Client: A tyrosine follows two phenylalanines in a loop of my target, an isochorismatase-like domain-containing protein from Lachnospiraceae.

The target sequence: MKALLVIDMQENYLGKKAKSHYDAEGLIQNINRRIAECQENKELIIYIVNRFFYQRKAFRPQLAEGLTAASELLFEKQHADCFSNPDLVRFLEENSVDEVEVVGIDGQFCVGMSALGAVKHGLTAFYNSDCVGIKNKAGFQKMKDRLEKAKVVFI

My starting minibinder: MSPTIRRRLRRLRRRLRRLRRRFGVDESQAELFDVDEDAIAAVATDPERGAREERFPEGHVDVEGLPNPAAAVAQLVLDVLIDARRASQ

This is the structural model for those sequences.
Amino acid sequence: MKALLVIDMQENYLGKKAKSHYDAEGLIQNINRRIAECQENKELIIYIVNRFFYQRKAFRPQLAEGLTAASELLFEKQHADCFSNPDLVRFLEENSVDEVEVVGIDGQFCVGMSALGAVKHGLTAFYNSDCVGIKNKAGFQKMKDRLEKAKVVFI
Amino acid sequence: MSPTIRRRLRRLRRRLRRLRRRFGVDESQAELFDVDEDAIAAVATDPERGAREERFPEGHVDVEGLPNPAAAVAQLVLDVLIDARRASQ
Repeated sequence: MKALLVIDMQENYLGKKAKSHYDAEGLIQNINRRIAECQENKELIIYIVNRFFYQRKAFRPQLAEGLTAASELLFEKQHADCFSNPDLVRFLEENSVDEVEVVGIDGQFCVGMSALGAVKHGLTAFYNSDCVGIKNKAGFQKMKDRLEKAKVVFI
Repeated sequence: MSPTIRRRLRRLRRRLRRLRRRFGVDESQAELFDVDEDAIAAVATDPERGAREERFPEGHVDVEGLPNPAAAVAQLVLDVLIDARRASQ
């Protein structure tokens, strides 16, 4: 089974008032196209949201406006690596997931670290470059080297 | 809670108010500035300091260029934790 992990595509990071450095509209369009392909192939679509420890529990990160909400599968994380959430790990195991594709933001940080986390958990990890936002492309080179050494598959 | 942490949290509150004014925050962003000071104090005084590193999963806050409200708040919280660590040495 393959799962698409949609990482940190949150309104508080990508909304117009967030003053983000990403091409949010273009990134969302690419990810929505990928979500539609995953729906056609009956692949799992899982949303990951980041909520820092200092954010009150009543604070509920919202998915970015315009992002397709194709499933109700949503997991929170407090680390860059989403595999630090044991509920996600258990869910993937229970559904016999052996392949994951990472999309979202930031490719140098949460997305990159989550791809490495997938490999550490024995999964095949796909890094979909057209669906990943990278704020500092020069800074991404070190993470790219790590991903390649870990056998993460760029697509 | 120690007098040092209380002083740092008072400073954090002042900085958050200034930051909120700078961004011209409306209701849609106001919750970003409503931080859980008890959670911050607990992490700041935790002798298992590895847990603090785990609570900032990206390892840093990107403040290059124009900081957005979420990034700016995260940096102010991180400053409290860094200052608390230095004071305990």

How do they meet?

Consultant: Every structure and outcome here is a computed view of the interface, not a laboratory measurement. That tyrosine, target Tyr54, touches binder Val35, Asp36, Ile40, Phe56, Val73 and Val77. Binder Asp26 and Asp34 form salt bridges with target Lys17 and Arg56, respectively.

Client: What do the binder substitutions E31V and E54Y do?

Consultant: They are expected to reduce affinity sharply. Binder Glu31, in helix 2, rests against target Phe59, while Glu54, in helix 4, has no stable partner. The variant cannot be placed reliably, so its contacts offer no explanation.

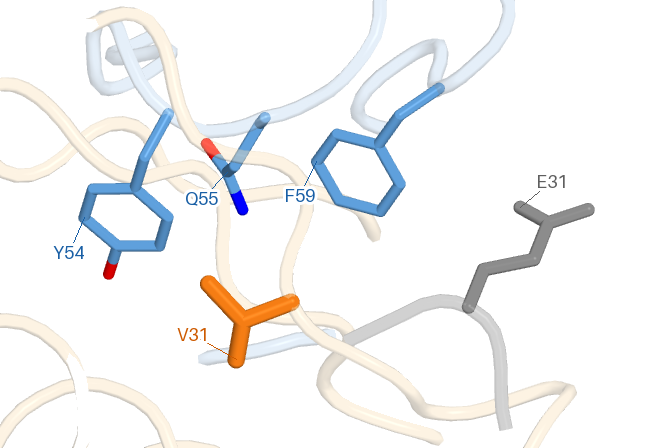
E31V overlaid on the earlier pose, with the old side chain gray, the new one orange, and target Tyr54, Gln55 and Phe59 blue. Here and below, any dashes link polar atoms that lie close in one sampled model; some don't hold up in repeat predictions, and the text doesn't count them.

Client: And E54Q with V77D?

Consultant: Predicted affinity is far lower, with no dependable binding arrangement. Binder Val77, in helix 5, normally lies against target Tyr54. Burying a carboxylate beside that ring is plausibly costly, though E54Q could contribute. The starting design remains the current lead.

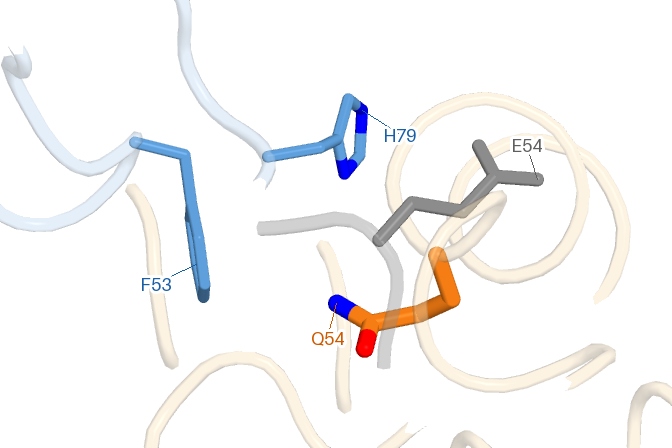
E54Q, with target Phe53 and His79.

Client: How about E31A, F56Y, H60F and E64H?

Consultant: This set is expected to enhance affinity greatly, and becomes the current lead. The binder shifts. In helix 4, Phe56 lay against target Phe52, Phe53 and Tyr54; Tyr56 instead nestles among target Phe52, Gln78, His79, Ala80, Phe109 and Cys110, hydrogen bonding to Asn50 and Lys77. A ring tipped with a hydroxyl seems suited to this partly polar pocket.

Binder positions 60 and 64, previously almost idle, now engage: Phe60 meets target Tyr13 and Phe52, and His64 meets target Tyr13 and Tyr22. Ala31 keeps the contact with target Phe59. No substitution can take the credit alone.

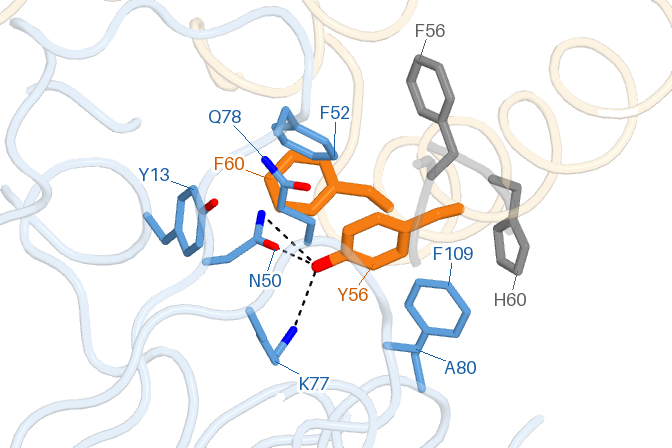
F56Y and H60F, with target Tyr13, Asn50, Phe52, Lys77 and Phe109.

Client: What happens with L32Q, E37Q, R52Q and F60I?

Consultant: Predicted affinity falls steeply. Binder Ile60 keeps target Phe52 but loses Tyr13, and binder Tyr56 loses target Phe109 and Cys110. Perhaps a branched side chain cannot span the gap as a ring does. Gln32 adds a hydrogen bond to target Asn12 and Gln52 reaches target His79, evidently without compensating. Position 37 still only grazes target Arg56.

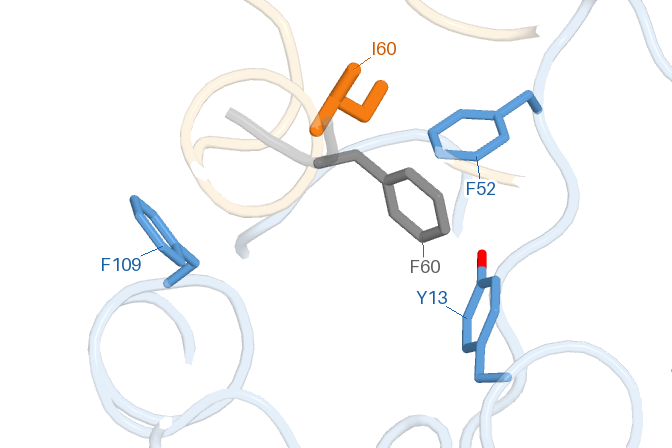
F60I, with target Tyr13, Phe52 and Phe109.

Client: What about V35F and Y56W?

Consultant: The pair is expected to reduce affinity greatly. Binder Trp56 touches the same pocket residues as tyrosine but lacks the hydrogen bonds to target Asn50 and Lys77, suggesting that filling the space is insufficient. However, binder loop position 35 also loses its packing against target Tyr54, so either change could be responsible.

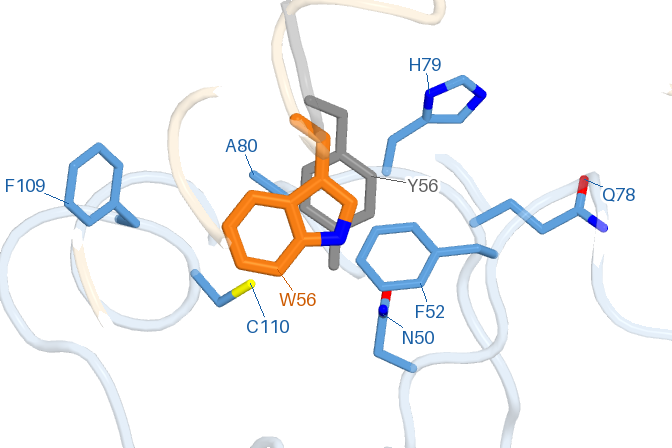
Y56W, with target Asn50, Phe52, His79 and Phe109.

Client: And Q29R, E48R, Y56E and G59A?

Consultant: Predicted affinity is much lower. Binder Glu56 hydrogen bonds to target Ala80's backbone and touches His79, but abandons the rest of the pocket. Arg29 brings positive charge beside target Lys17, which may explain why binder Asp26 loses its salt bridge there. Positions 48 and 59 make little or no contact either way.

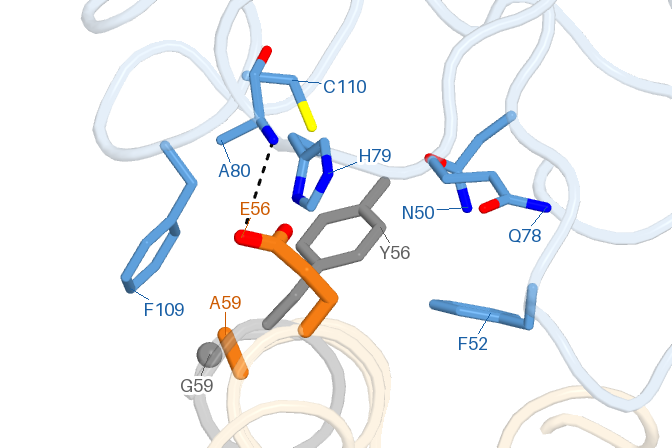
Y56E and G59A, with target Asn50, His79, Ala80 and Phe109.

Client: How do G50A and E58A fare?

Consultant: Predicted affinity is higher, and both join the current lead. Neither helix 4 position holds a target contact before or after. Alanine favors helices, so it may steady the segment carrying binder Tyr56 and Phe60. Elsewhere, binder Asn68 gains a hydrogen bond to target Asn12's backbone, while His64 loses target Tyr22.

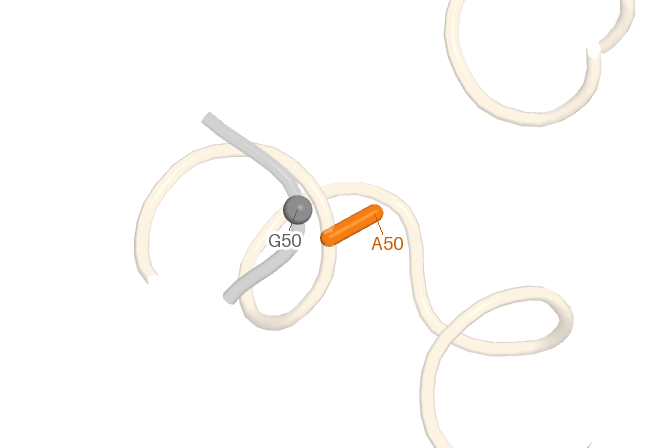
G50A, with no target residue near enough to draw.

Client: What of E53I with D62E?

Consultant: They are expected to reduce affinity. In helix 4, binder Ile53 preserves the contact with target Phe53, but Glu62 loses Asp62's backbone hydrogen bond to target Lys135. Binder His64 picks up such a bond while trading target Tyr13 for Tyr22, and Val63 loses its bond to target His21. The longer acid may unsettle this stretch.

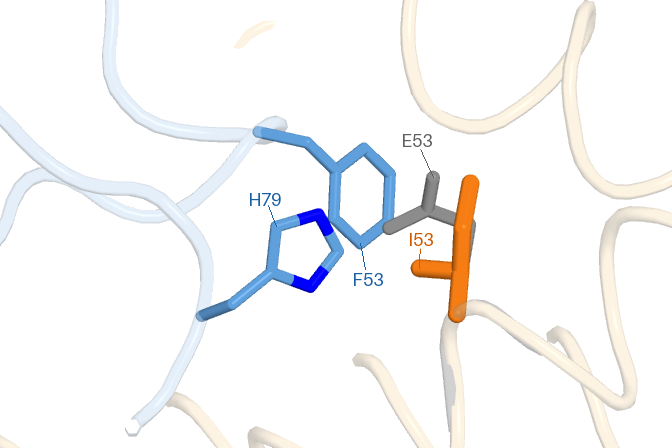
E53I, with target Phe53 and His79.

Client: And E37Y, A39I, V43Y and P67I?

Consultant: A large drop in affinity is predicted. In the current lead, Val43 in helix 3 touches target Phe53, loop residue Pro67 touches target Lys19, and positions 37 and 39 only brush the surface. The variant has no trustworthy placement, so crowding or lost loop rigidity are only guesses.

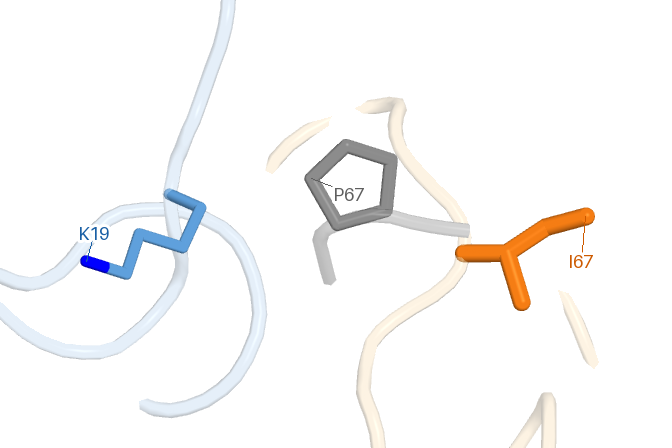
P67I overlaid on the earlier pose, with target Lys19.

Client: What do E53F and Y56E give?

Consultant: Predicted affinity is lower. The binder's new phenylalanine extends position 53's contact from target Phe53 to Phe52 and Tyr54 as well. Binder Glu56, though, again keeps only target His79 and Ala80. Extra aromatic packing apparently cannot replace the pocket tyrosine.

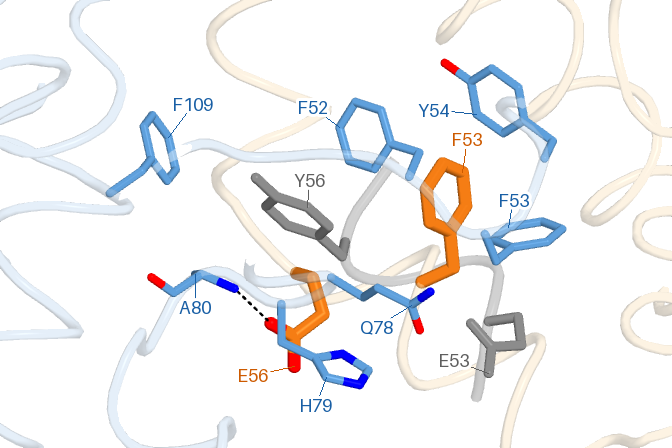
Y56E and E53F, with target Phe52, Phe53, Tyr54, His79 and Ala80.

Client: How about F23L and P57L?

Consultant: These are expected to enhance affinity, and both enter the current lead. In helix 4, Pro57 touched only target Phe52; Leu57 also reaches target Tyr54 and restores a backbone amide hydrogen, possibly regularizing the helix. Leu23, in helix 1, skims target Lys19, where Phe23 had no lasting contact. Leu57 looks the likelier contributor, but is not tested alone.

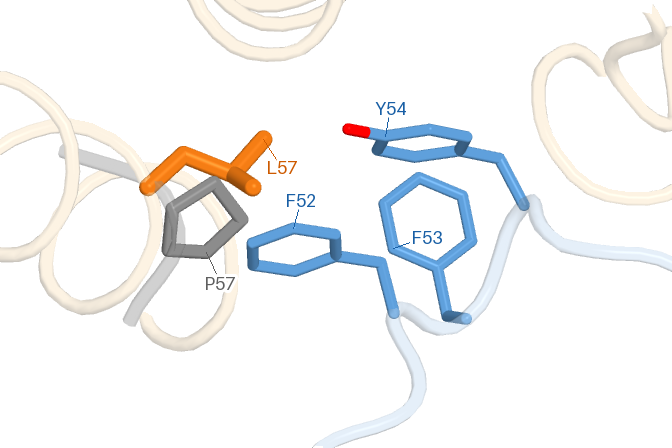
P57L, with target Phe52, Phe53 and Tyr54.

Client: And V35W with P69Q?

Consultant: Predicted affinity drops sharply. Binder Trp35 retains valine's contacts with target Tyr54 and Arg56. In helix 5, Gln69 exchanges proline's packing against target Ala18 for hydrogen bonds to the backbone of Lys17 and Ala18. Binder Asn68 switches from the backbone of target Asn12 and Ala18 to that of Tyr13. The new bonds may displace a better network, though tryptophan's bulk could also matter.

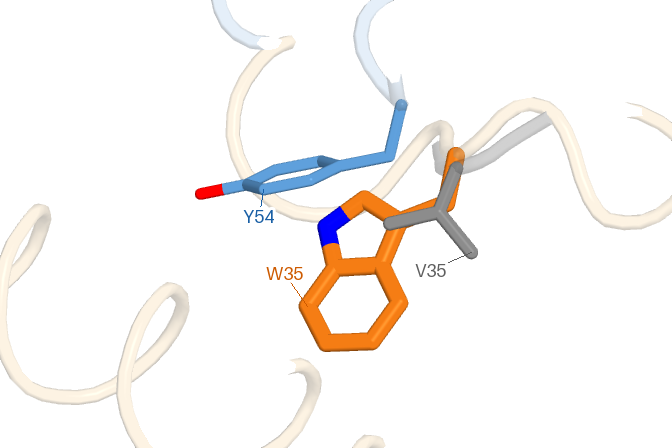
V35W, with target Tyr54.

Client: What happens with G59F and V77K?

Consultant: They are expected to reduce affinity substantially. Binder Phe59 gains packing against target Phe109, but Lys77 gives up valine's contacts with target Phe53 and Tyr54. As with V77D, charge seems ill suited to these rings. Binder Asp62 also loses its salt bridge to target Lys135.

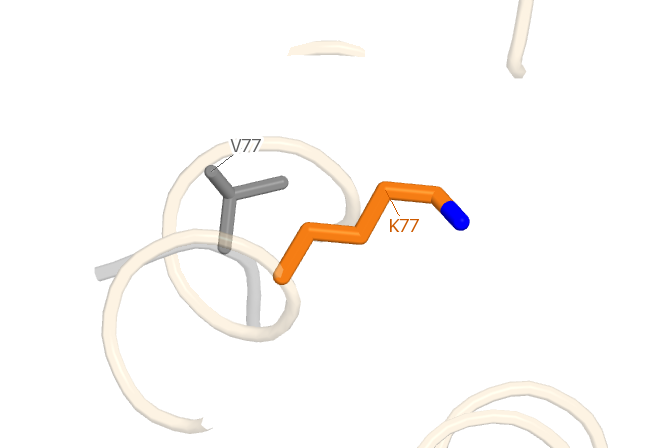
V77K, with the old binder overlaid on the new pose and no target residue near enough to draw.

Client: What about D36H and H64W?

Consultant: Predicted affinity is far lower, and no reliable pose emerges. Binder loop residue Asp36 ordinarily pairs backbone to backbone with target Tyr54 and lies against Arg56, where an acid should be comfortable. Binder His64 fits against target Tyr13 and Ile105, where tryptophan might be too large. The cause remains unresolved.

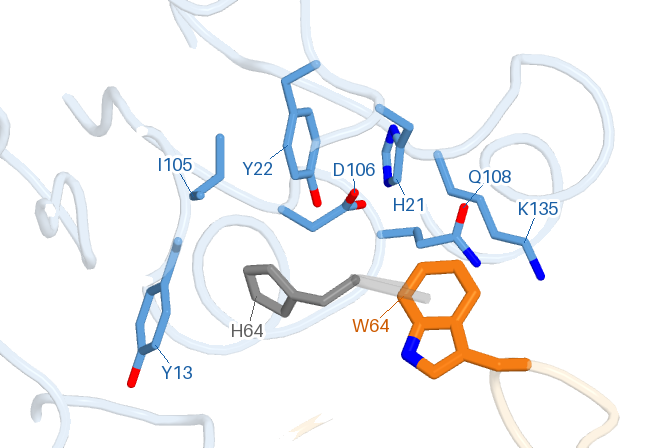
H64W overlaid on the earlier pose, with target Tyr13, Tyr22, Ile105 and Lys135.

Client: And V35Q with E53T?

Consultant: Expect a large reduction in predicted affinity. The binder docks differently: Gln35 leaves target Tyr54 and Arg56 to hydrogen bond with target Asp8 and the backbone of Asp106 and Cys110. Thr53 loses glutamate's contacts with target Phe53 and His79. The original residues may help hold the binder in register.

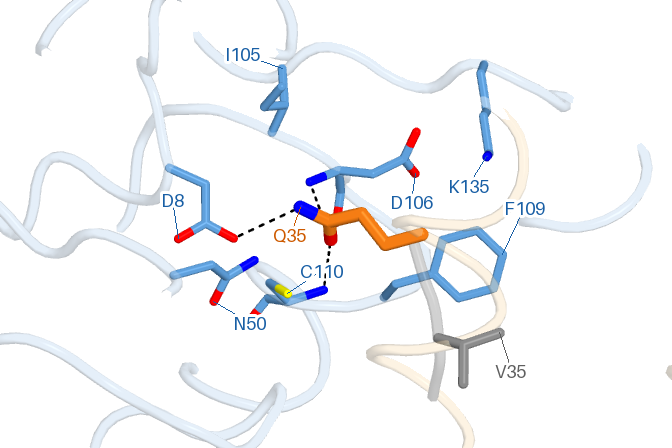
V35Q, with the old binder overlaid on the new pose and target Asp8, Asp106, Phe109 and Cys110.

Client: Which design comes out best?

Consultant: The one carrying F23L, E31A, G50A, F56Y, P57L, E58A, H60F and E64H. Its predicted affinity is far higher than the starting design's, and its interface is modelled with confidence.

Its sequence: MSPTIRRRLRRLRRRLRRLRRRLGVDESQAALFDVDEDAIAAVATDPERAAREERYLAGFVDVHGLPNPAAAVAQLVLDVLIDARRASQ

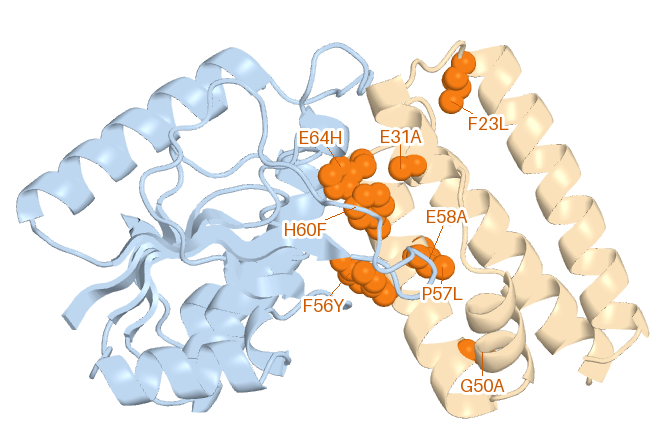
The final complex, with the target pale blue, the binder pale orange and substituted side chains as orange spheres.

Client: So what does this target want from a binder?

Consultant: The substitutions come in groups, so individual preferences are inferences. The predictions favor tyrosine at binder position 56, packing into the pocket and hydrogen bonding to target Asn50 and Lys77. Along that helix, they favor leucine at 57 against target Phe52 and Tyr54, phenylalanine at 60 spanning target Tyr13 and Phe52, histidine at 64, and alanines at the noncontacting positions 50 and 58. Compact valines at 35 and 77 suit target Tyr54, while aspartates at 26, 34 and 62 pair with target Lys17, Arg56 and Lys135.

They disfavor designs with charge at 77, glutamate or tryptophan at 56, bulky or polar replacements at 35, positive charge beside target Lys17, or loss of the prolines at 67 and 69.